Q: The target is a bacterial CdiA-CT RNase A domain-containing protein from Streptomycetaceae: MRTRSATYPDRETAQWATQQVVTANEQLIHRWLAQSTRARLSIEAAWPARQEPVGRVLLQAMMLAGREPVEVRAARVVLRRDPARPHGFAVHATFPIHL

The starting antibody Fv, with its heavy (HC) and light (LC) chains each numbered sequentially, is: VH: QVQLVQSGAEVKKPGSSVKVSCKASGYTFTDYYMEWVRQAPGQGLEWMGIINPRLSFTDYNQRFKGRVTITADESTSTAYMELSSLRSEDTAVYYCARGNPLSSNALDLWGQGTLVTVSS VL: DIVMTQTPLSLSVTPGQPASISCRSSQSLVDDLGITYLHWYLQKPGQSPQLLIYEASDRASGVPDRFSGSGSGTDFTLKISRVEAEDVGVYYCMQSLDLPFTFGQGTKLEIK

Modelled complex:
């Protein structure tokens, strides 16, 4: 389903969610860096029990039906290779997602 | 200058092994993959294998069935490819080539090639 | 293994005329993030291959703008808008989506 809008409420939430997604996927990132030649890695995490949502998402079908964005408790991070960095990667994109 | 310089041509007998070196200069050796590609006379390019020098990850084309070993020496910025149990069909020019992670592993720098001739 | 098929295998071009080389893969070379793992190389007579185009359409450093790449999915094209004598050689497409990486058979370009 196509996403038309995905926004974090503030920079602190974006930083928290991004770090949590990276931390939750450390093994996958390590395997990607060590054993893959793919240019980017897409990773995600969800916090269904979290009291505060991490962001808002508007899907294309929701927009066409005239619905408001929904609050979500999951995020996706896209990493790119960056050999110059100590960890070998950088964040290319980070955004909340509707699961 | 940014370059890959390979060891010189070799003449080998069937059943023996050859080890070709590829010395990198002018760039950070561990920031890129090193790959090996061969070309039999009058033929196209054949991918042999890859090493990530930072992590010592390797992978090989299964057509060589364990006859190929690729290694790297970070301290000398040199990669090596060893092909064992040589046959006349292994007569080819062997290239090392640098795979660029920022360009989806395009091979953006090539060595001059090493002719290996296998004859009885 | 991903099979790469080039057409034509040989072409002869009058200087100054356009040339077009096709490459087809046995499966899509576009990943779920929209990156295309298709590259073009030129091997001039007696030389090592050199990178021309990476990621289907991006020119490598120093490559003249008369070279362009296009395509998506499984069908890719390298175009030379006006062929020059220095363009003679064998052109290869290569996929870097999945190991083992594979090349097309090559397309020999000659001047007639």
């Amino acid at each position: 389903m196509r996403t038309r809008s995905a926004t974090y409420p503030d920079r602190e939430t974006a930083q928290w969610a991004t770090q949590q997604v990276v931390t939750a996927n450390e093994q996958l990132i390590h395997r990607w860096l060590a054993q893959s030649t793919r240019a980017r890695l897409s990773i995600e995490a969800a916090w269904p029990a979290r009291q505060e949502p991490v962001g808002r998402v508007l899907l294309q079908a929701m927009m066409l039906a005239g619905r408001e964005p929904v609050e979500v408790r999951a995020a996706r991070v896209v990493l790119r290779r960056d050999p110059a960095r100590p960890h070998g990667f950088a964040v290319h994109a980070t955004f909340p997602i509707h699961l | 200058q940014v370059q890959l310089v390979q060891s010189g041509a070799e003449v080998k007998k069937p059943g023996s092994s050859v080890k070709v070196s590829c010395k990198a200069s002018g760039y950070t050796f561990t920031d890129y993959y090193m790959e090996w590609v061969r070309q039999a006379p009058g033929q196209g390019l054949e991918w042999m294998g890859i090493i990530n020098p930072r992590l010592s990850f390797t992978d090989y084309n299964q057509r060589f069935k364990g006859r190929v070993t690729i290694t790297a020496d970070e301290s000398t910025s040199t990669a090596y490819m060893e092909l064992s149990s040589l046959r006349s069909e292994d007569t080819a020019v062997y290239y090392c080539a640098r795979g660029n992670p920022l360009s989806s592993n395009a091979l953006d720098l090539w060595g001059q090639g090493t002719l290996v001739t296998v004859s009885s | 293994d991903i099979v790469m098929t080039q057409t034509p295998l040989s072409l002869s071009v009058t200087p100054g005329q356009p040339a077009s080389i096709s490459c087809r893969s046995s499966q899509s070379l576009v990943d779920d993030l929209g990156i295309t793992y298709l590259h073009w190389y030129l091997q001039k007579p007696g030389q090592s291959p050199q990178l021309l185009i990476y990621e289907a359409s991006d020119r490598a450093s120093g490559v003249p703008d008369r070279f362009s790449g296009s395509g998506s999915g499984t069908d890719f094209t390298l175009k030379i808008s006006r062929v020059e004598a220095e363009d003679v050689g064998v052109y290869y497409c290569m996929q870097s989506l999945d190991l083992p990486f594979t090349f097309g058979q090559g397309t020999k370009l000659e001047i007639k």

A: Every structure and binding outcome here comes from computation, not measurement.

Q: Does LC Y37→F give the target a stronger partner than our reference, the starting design?

A: No, a far weaker one is predicted. This CDR-L1 tyrosine rests against target R38 and A39 and hydrogen-bonds to the A39 backbone. Phenylalanine keeps the ring but lacks the hydroxyl, which suggests that bond matters. The candidate has no reliable bound structure to confirm it.

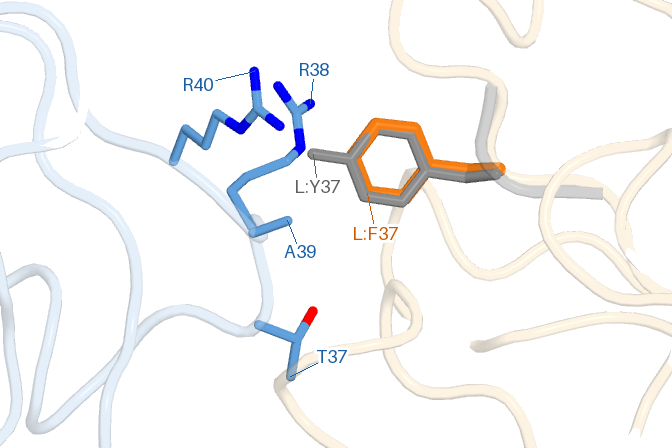
LC Y37→F is overlaid on the reference pose near target T37, R38, A39 and R40, with the old side chain gray, the new one orange and target residues blue. Dashes in these pictures mark polar contacts in a single prediction; a bond that most other predictions lack is treated as absent in the text.

Q: Does the HC P101→Q candidate still hold onto the target as well as before?

A: No, it is predicted to hold on less well. The CDR-H3 proline sits against target R81, while glutamine's contacts are uncertain. Proline also restricts the backbone, so replacing it may loosen the loop.

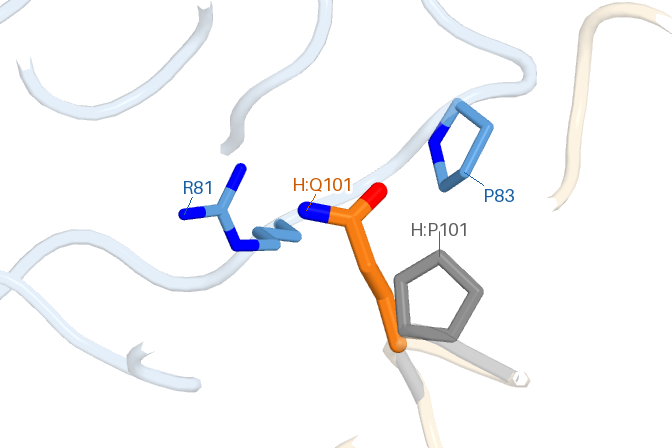
HC P101→Q is overlaid on the reference pose beside target R81 and P83.

Q: Give me a call on LC L97→D: keep, cut, or indifferent?

A: Cut; predicted binding worsens. This CDR-L3 leucine lies against target R38 and hydrogen-bonds to it through its own backbone. Aspartate could in principle pair with arginine, but no dependable pose emerges, and it offers less nonpolar surface.

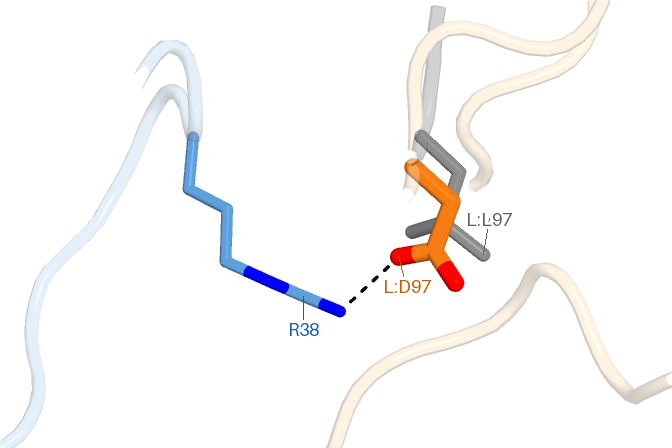
LC L97→D is shown with target R38.

Q: What happens to binding if we go with LC D98→Q?

A: Predicted binding gets weaker. The CDR-L3 aspartate forms a salt bridge with target R38. Glutamine's placement is unclear, but a neutral amide cannot supply that charge pairing.

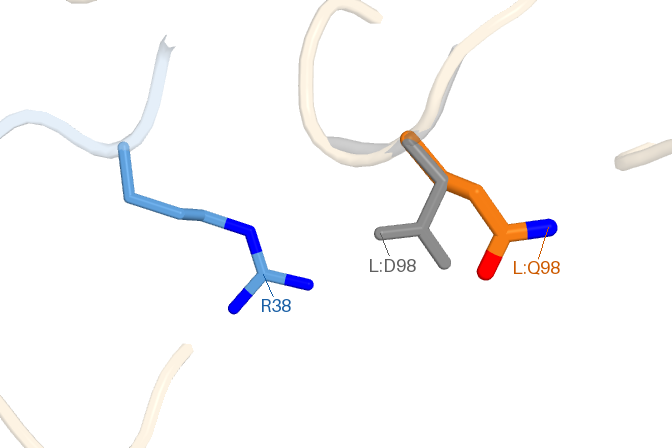
LC D98→Q is superimposed on the reference pose beside target R38.

Q: Where does HC P101→G stand relative to the reference?

A: Far behind in predicted binding, with no trustworthy pose. Glycine removes the ring that meets target R81 and frees the backbone even more than glutamine does. Both results fit a need for proline's shape and stiffness.

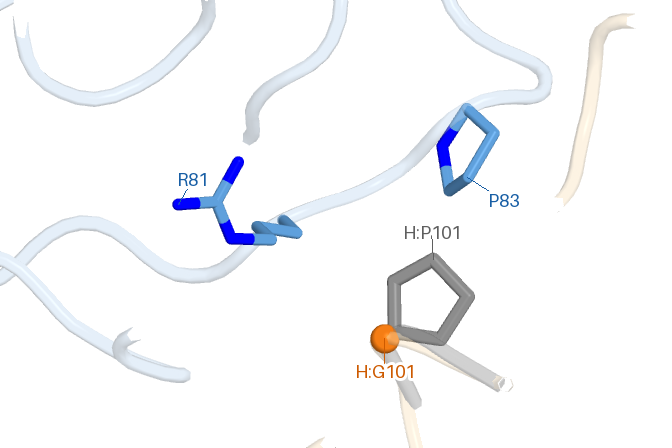
HC P101→G is superimposed on the reference pose near target R81 and P83.

Q: Does LC L97→W bind less or more avidly than the reference?

A: Less avidly, by prediction. Tryptophan can stack on arginine, but there is no convincing pose in which it takes over leucine's contact with target R38. It may be too bulky here.

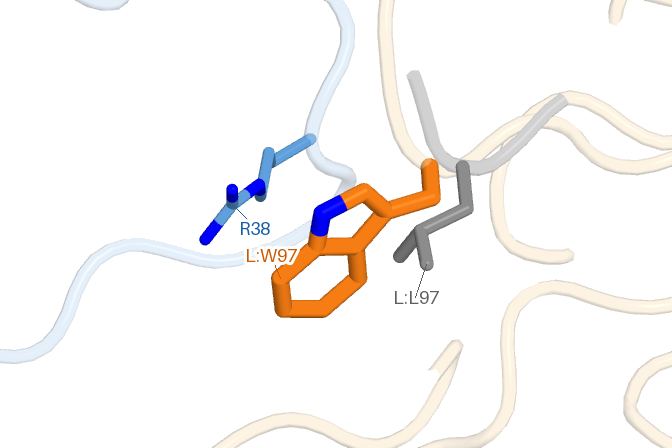
LC L97→W appears beside target R38.

Q: Does LC L97→Q give the target a stronger partner?

A: No, a weaker one is expected, and its contacts are unresolved. Glutamine is nearer leucine's size, but polar. With aspartate and tryptophan also behind, a medium-sized nonpolar side chain seems to suit this spot against target R38.

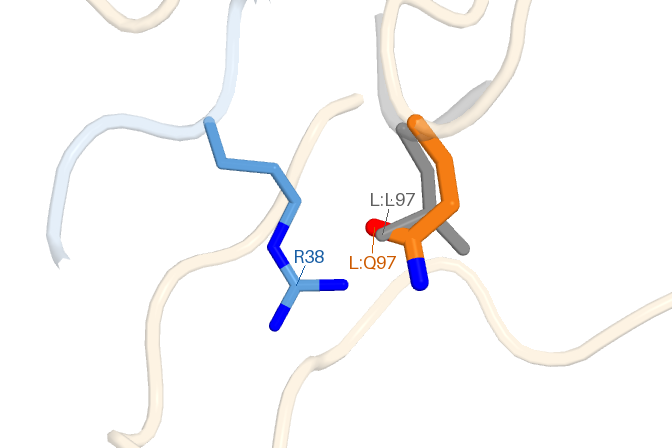
LC L97→Q is drawn with target R38.

Q: Does HC L102→E hold onto the target as well as the reference does?

A: No, its computed hold is weaker. This CDR-H3 leucine touches target P83. Glutamate cannot be placed with confidence, but a charged group is probably a poor match for proline's nonpolar ring.

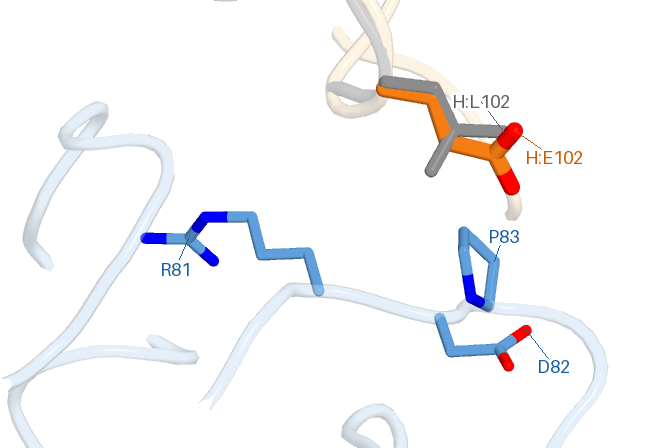
HC L102→E is shown near target R81, D82 and P83.

Q: Keep, cut, or indifferent on LC D98→E?

A: Cut; modelled binding worsens. Glutamate retains the charge that pairs with target R38 but reaches one carbon farther, and its pose is uncertain. Taken with the glutamine result, this suggests the salt bridge depends on length as well as charge.

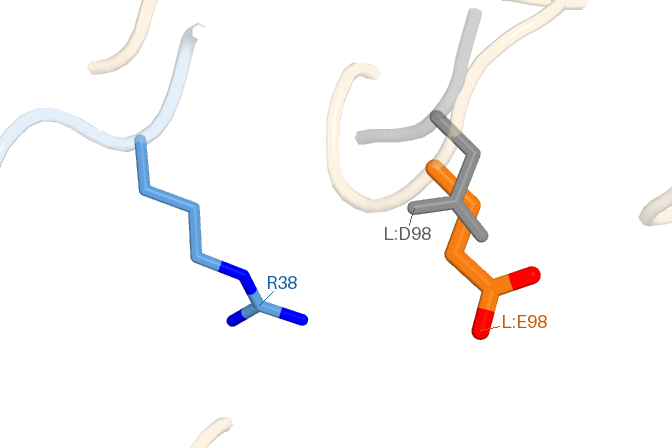
LC D98→E appears with target R38.

Q: What happens to binding with LC F101→W?

A: It is predicted to weaken. The CDR-L3 phenylalanine leans on target T37. The larger indole may not fit the same space, though there is no reliable structure to show a clash.

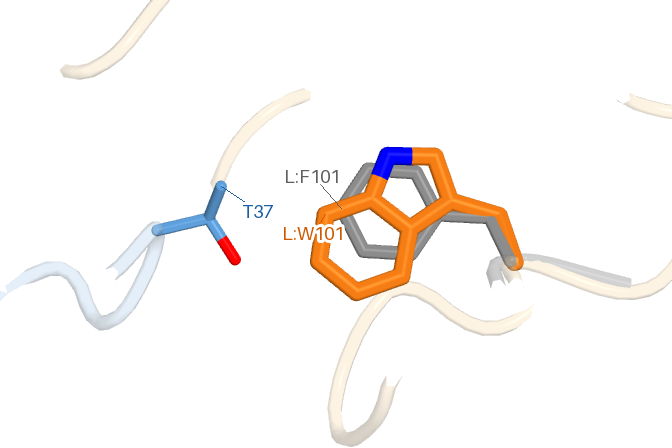
LC F101→W is laid over the reference pose beside target T37.

Q: Where does LC Y37→E stand against the reference?

A: Behind it in the predictions, with no settled pose. Glutamate has neither the ring that lies along target R38 and A39 nor the hydroxyl that reaches the A39 backbone. The contacts do not explain why it costs less than phenylalanine here.

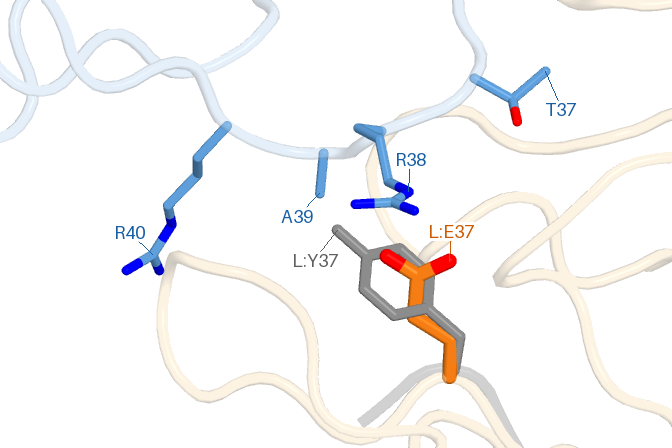
LC Y37→E is laid over the reference pose near target T37, R38, A39 and R40.

Q: Does HC G99→P bind less or more avidly?

A: Far less avidly, as computed. This CDR-H3 glycine has no consistent contact with the target, and the candidate has no clear pose, so contacts offer no explanation. Proline may force a backbone shape the loop cannot accommodate.

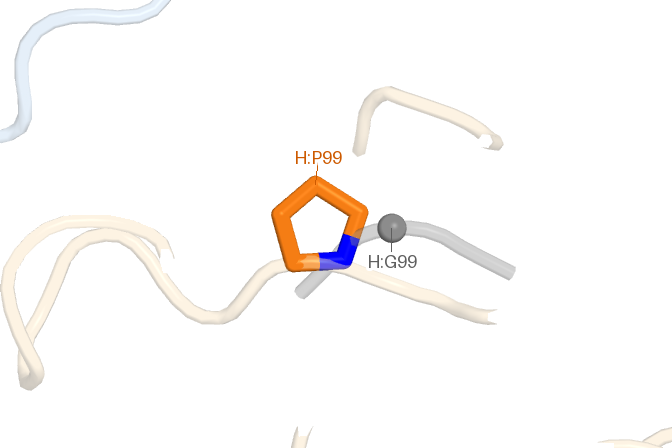
HC G99→P is shown with no target residue near enough to draw.

Q: Does LC I35→D make a stronger partner for the target?

A: Yes, a far stronger one is predicted, and it becomes the reference. Isoleucine in CDR-L1 simply rests against target R40, whereas aspartate forms a salt bridge with it. Nearby, LC L33 gains a hydrogen bond from its backbone to target R40 and a contact with target L41. Matching the arginine's charge seems to help seat this stretch of the loop.

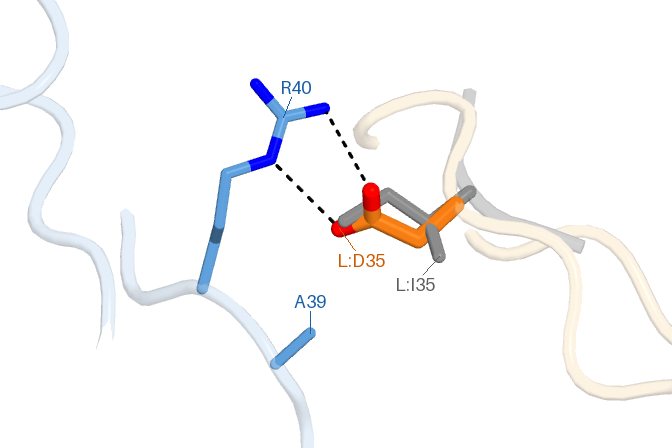
LC I35→D is drawn beside target A39 and R40.

Q: With HC L55→Y added, does the antibody still hold on as well?

A: Yes, and far better in the prediction. The CDR-H2 leucine touches only target A34, while tyrosine spans target H30, L33 and A34. Covering more of that helical surface with a broad ring probably outweighs the accompanying loss of contact between HC L102 and target P83. The reference now carries LC I35→D + HC L55→Y.

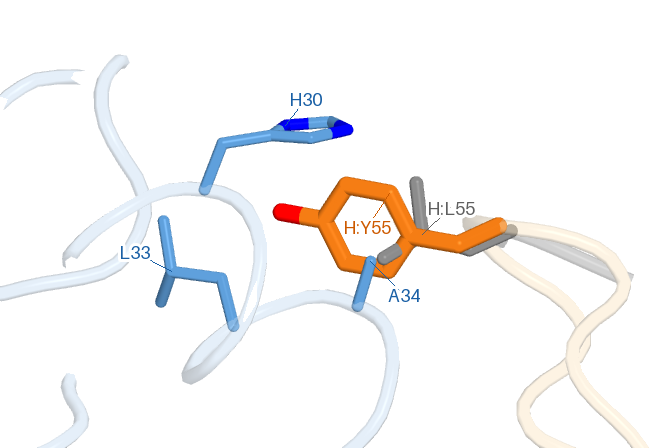
HC L55→Y appears with target H30, L33 and A34.

Q: What is the call on HC F57→Q: keep, cut, or indifferent?

A: Cut; predicted binding worsens sharply. In the reference, this CDR-H2 phenylalanine covers target A34 and Q35, next to the patch under HC Y55. Glutamine's contacts are uncertain, but a flexible polar chain is probably a poor substitute for that flat ring.

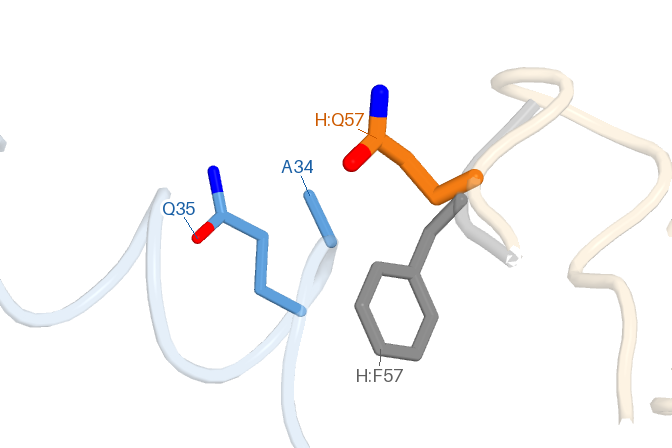
HC F57→Q is overlaid on the reference pose near target A34 and Q35.

Q: What happens if we go with LC Y37→F on the current reference?

A: Modelled binding gets weaker. Phenylalanine still meets target R38 but loses both the contact with target A39 and the hydrogen bond to its backbone. Elsewhere, HC L102 regains target P83 and HC N105 touches target T37, apparently without making up the loss. This supports a role for the hydroxyl, and tyrosine stays.

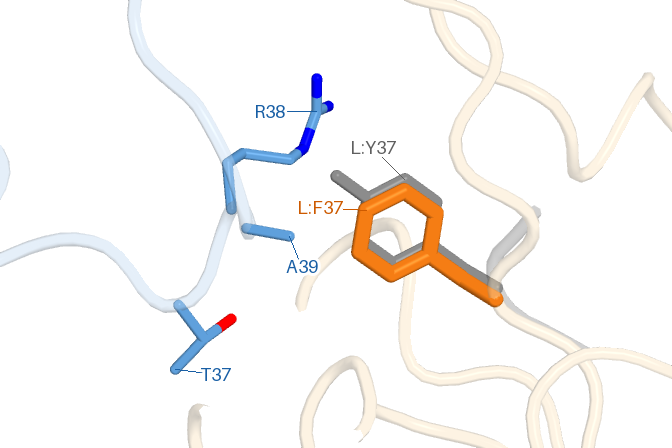
LC Y37→F is shown with target T37, R38 and A39.

Q: Where does HC R54→L stand relative to the reference?

A: Far behind in computed binding. This CDR-H2 arginine hydrogen-bonds to the backbone of target P83. Leucine's side chain is shorter and cannot donate that bond, a likely cause, although the candidate's bound arrangement is unresolved.

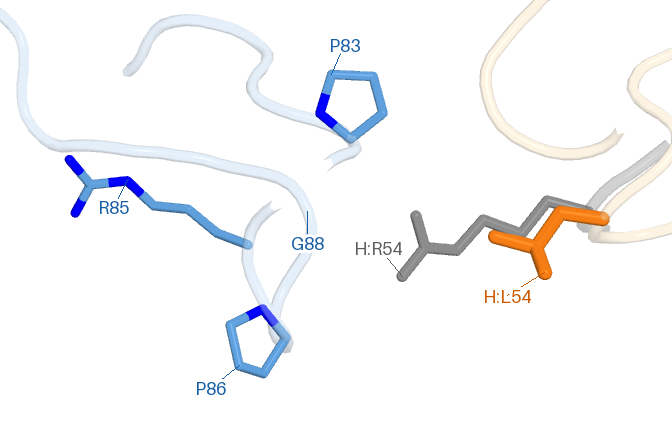
HC R54→L is superimposed on the reference pose near target P83, R85, P86 and G88.

Q: Does LC Y37→E, made on the current reference, bind less or more avidly?

A: Far less avidly, by prediction, and without a dependable pose. It gives up tyrosine's fit against target R38 and A39 and the hydroxyl that bonds to the A39 backbone. Glutamate now costs more than phenylalanine, reversing their order on the starting design, so the safe inference is only that tyrosine is preferred in both settings.

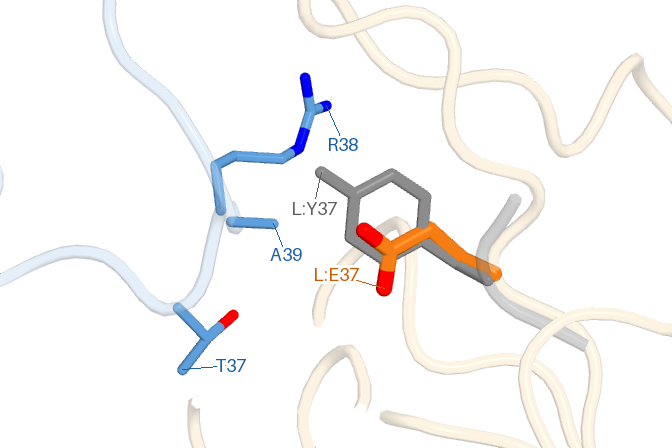
LC Y37→E is overlaid on the reference pose beside target T37, R38 and A39.

Q: Which candidate ranks best overall?

A: The one with LC I35→D + HC L55→Y, which has a confidently modelled interface and is predicted to bind far better than the start: VH: QVQLVQSGAEVKKPGSSVKVSCKASGYTFTDYYMEWVRQAPGQGLEWMGIINPRYSFTDYNQRFKGRVTITADESTSTAYMELSSLRSEDTAVYYCARGNPLSSNALDLWGQGTLVTVSS VL: DIVMTQTPLSLSVTPGQPASISCRSSQSLVDDLGDTYLHWYLQKPGQSPQLLIYEASDRASGVPDRFSGSGSGTDFTLKISRVEAEDVGVYYCMQSLDLPFTFGQGTKLEIK

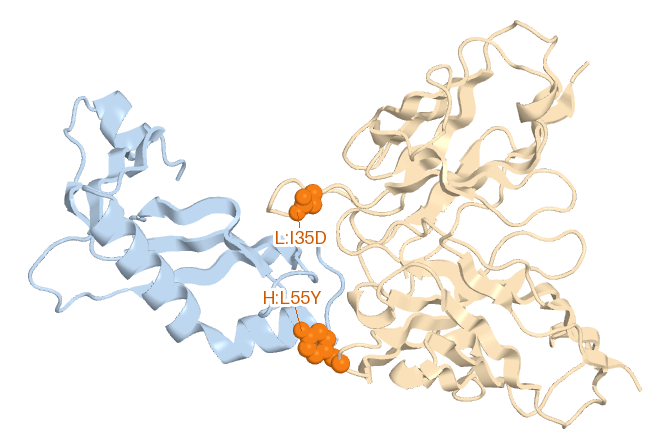
The whole final complex has the target in pale blue and the binder in pale orange, with the side chains from LC I35→D + HC L55→Y as orange spheres.

Q: What does this target want from a binder?

A: Along the target stretch from T37 to R40, the predictions favor short acidic side chains facing the arginines: LC D35 for target R40 and LC D98 for target R38. Around those salt bridges, they favor tyrosine at LC 37 to reach the target A39 backbone, leucine at LC 97 against target R38, and phenylalanine at LC 101 against target T37.

On the target's helical surface from H30 to Q35, they favor the aromatic rings of HC Y55 and HC F57. Near target R81 and P83, they favor a rigid HC P101 and the long hydrogen-bond donor HC R54. HC D31, HC Y33, HC N52 and LC L33 also contact the target in the model, but no candidate tests alternatives there.

The predictions disfavor adding acid indiscriminately, since it helps at LC 35 but hurts at LC 37, LC 97 and HC 102. They also argue against tryptophan at LC 97 or LC 101, lengthening or neutralizing LC D98, and removing the LC Y37 hydroxyl or the HC F57 ring. In CDR-H3, they favor leaving the glycine at HC 99 and the proline at HC 101 in place.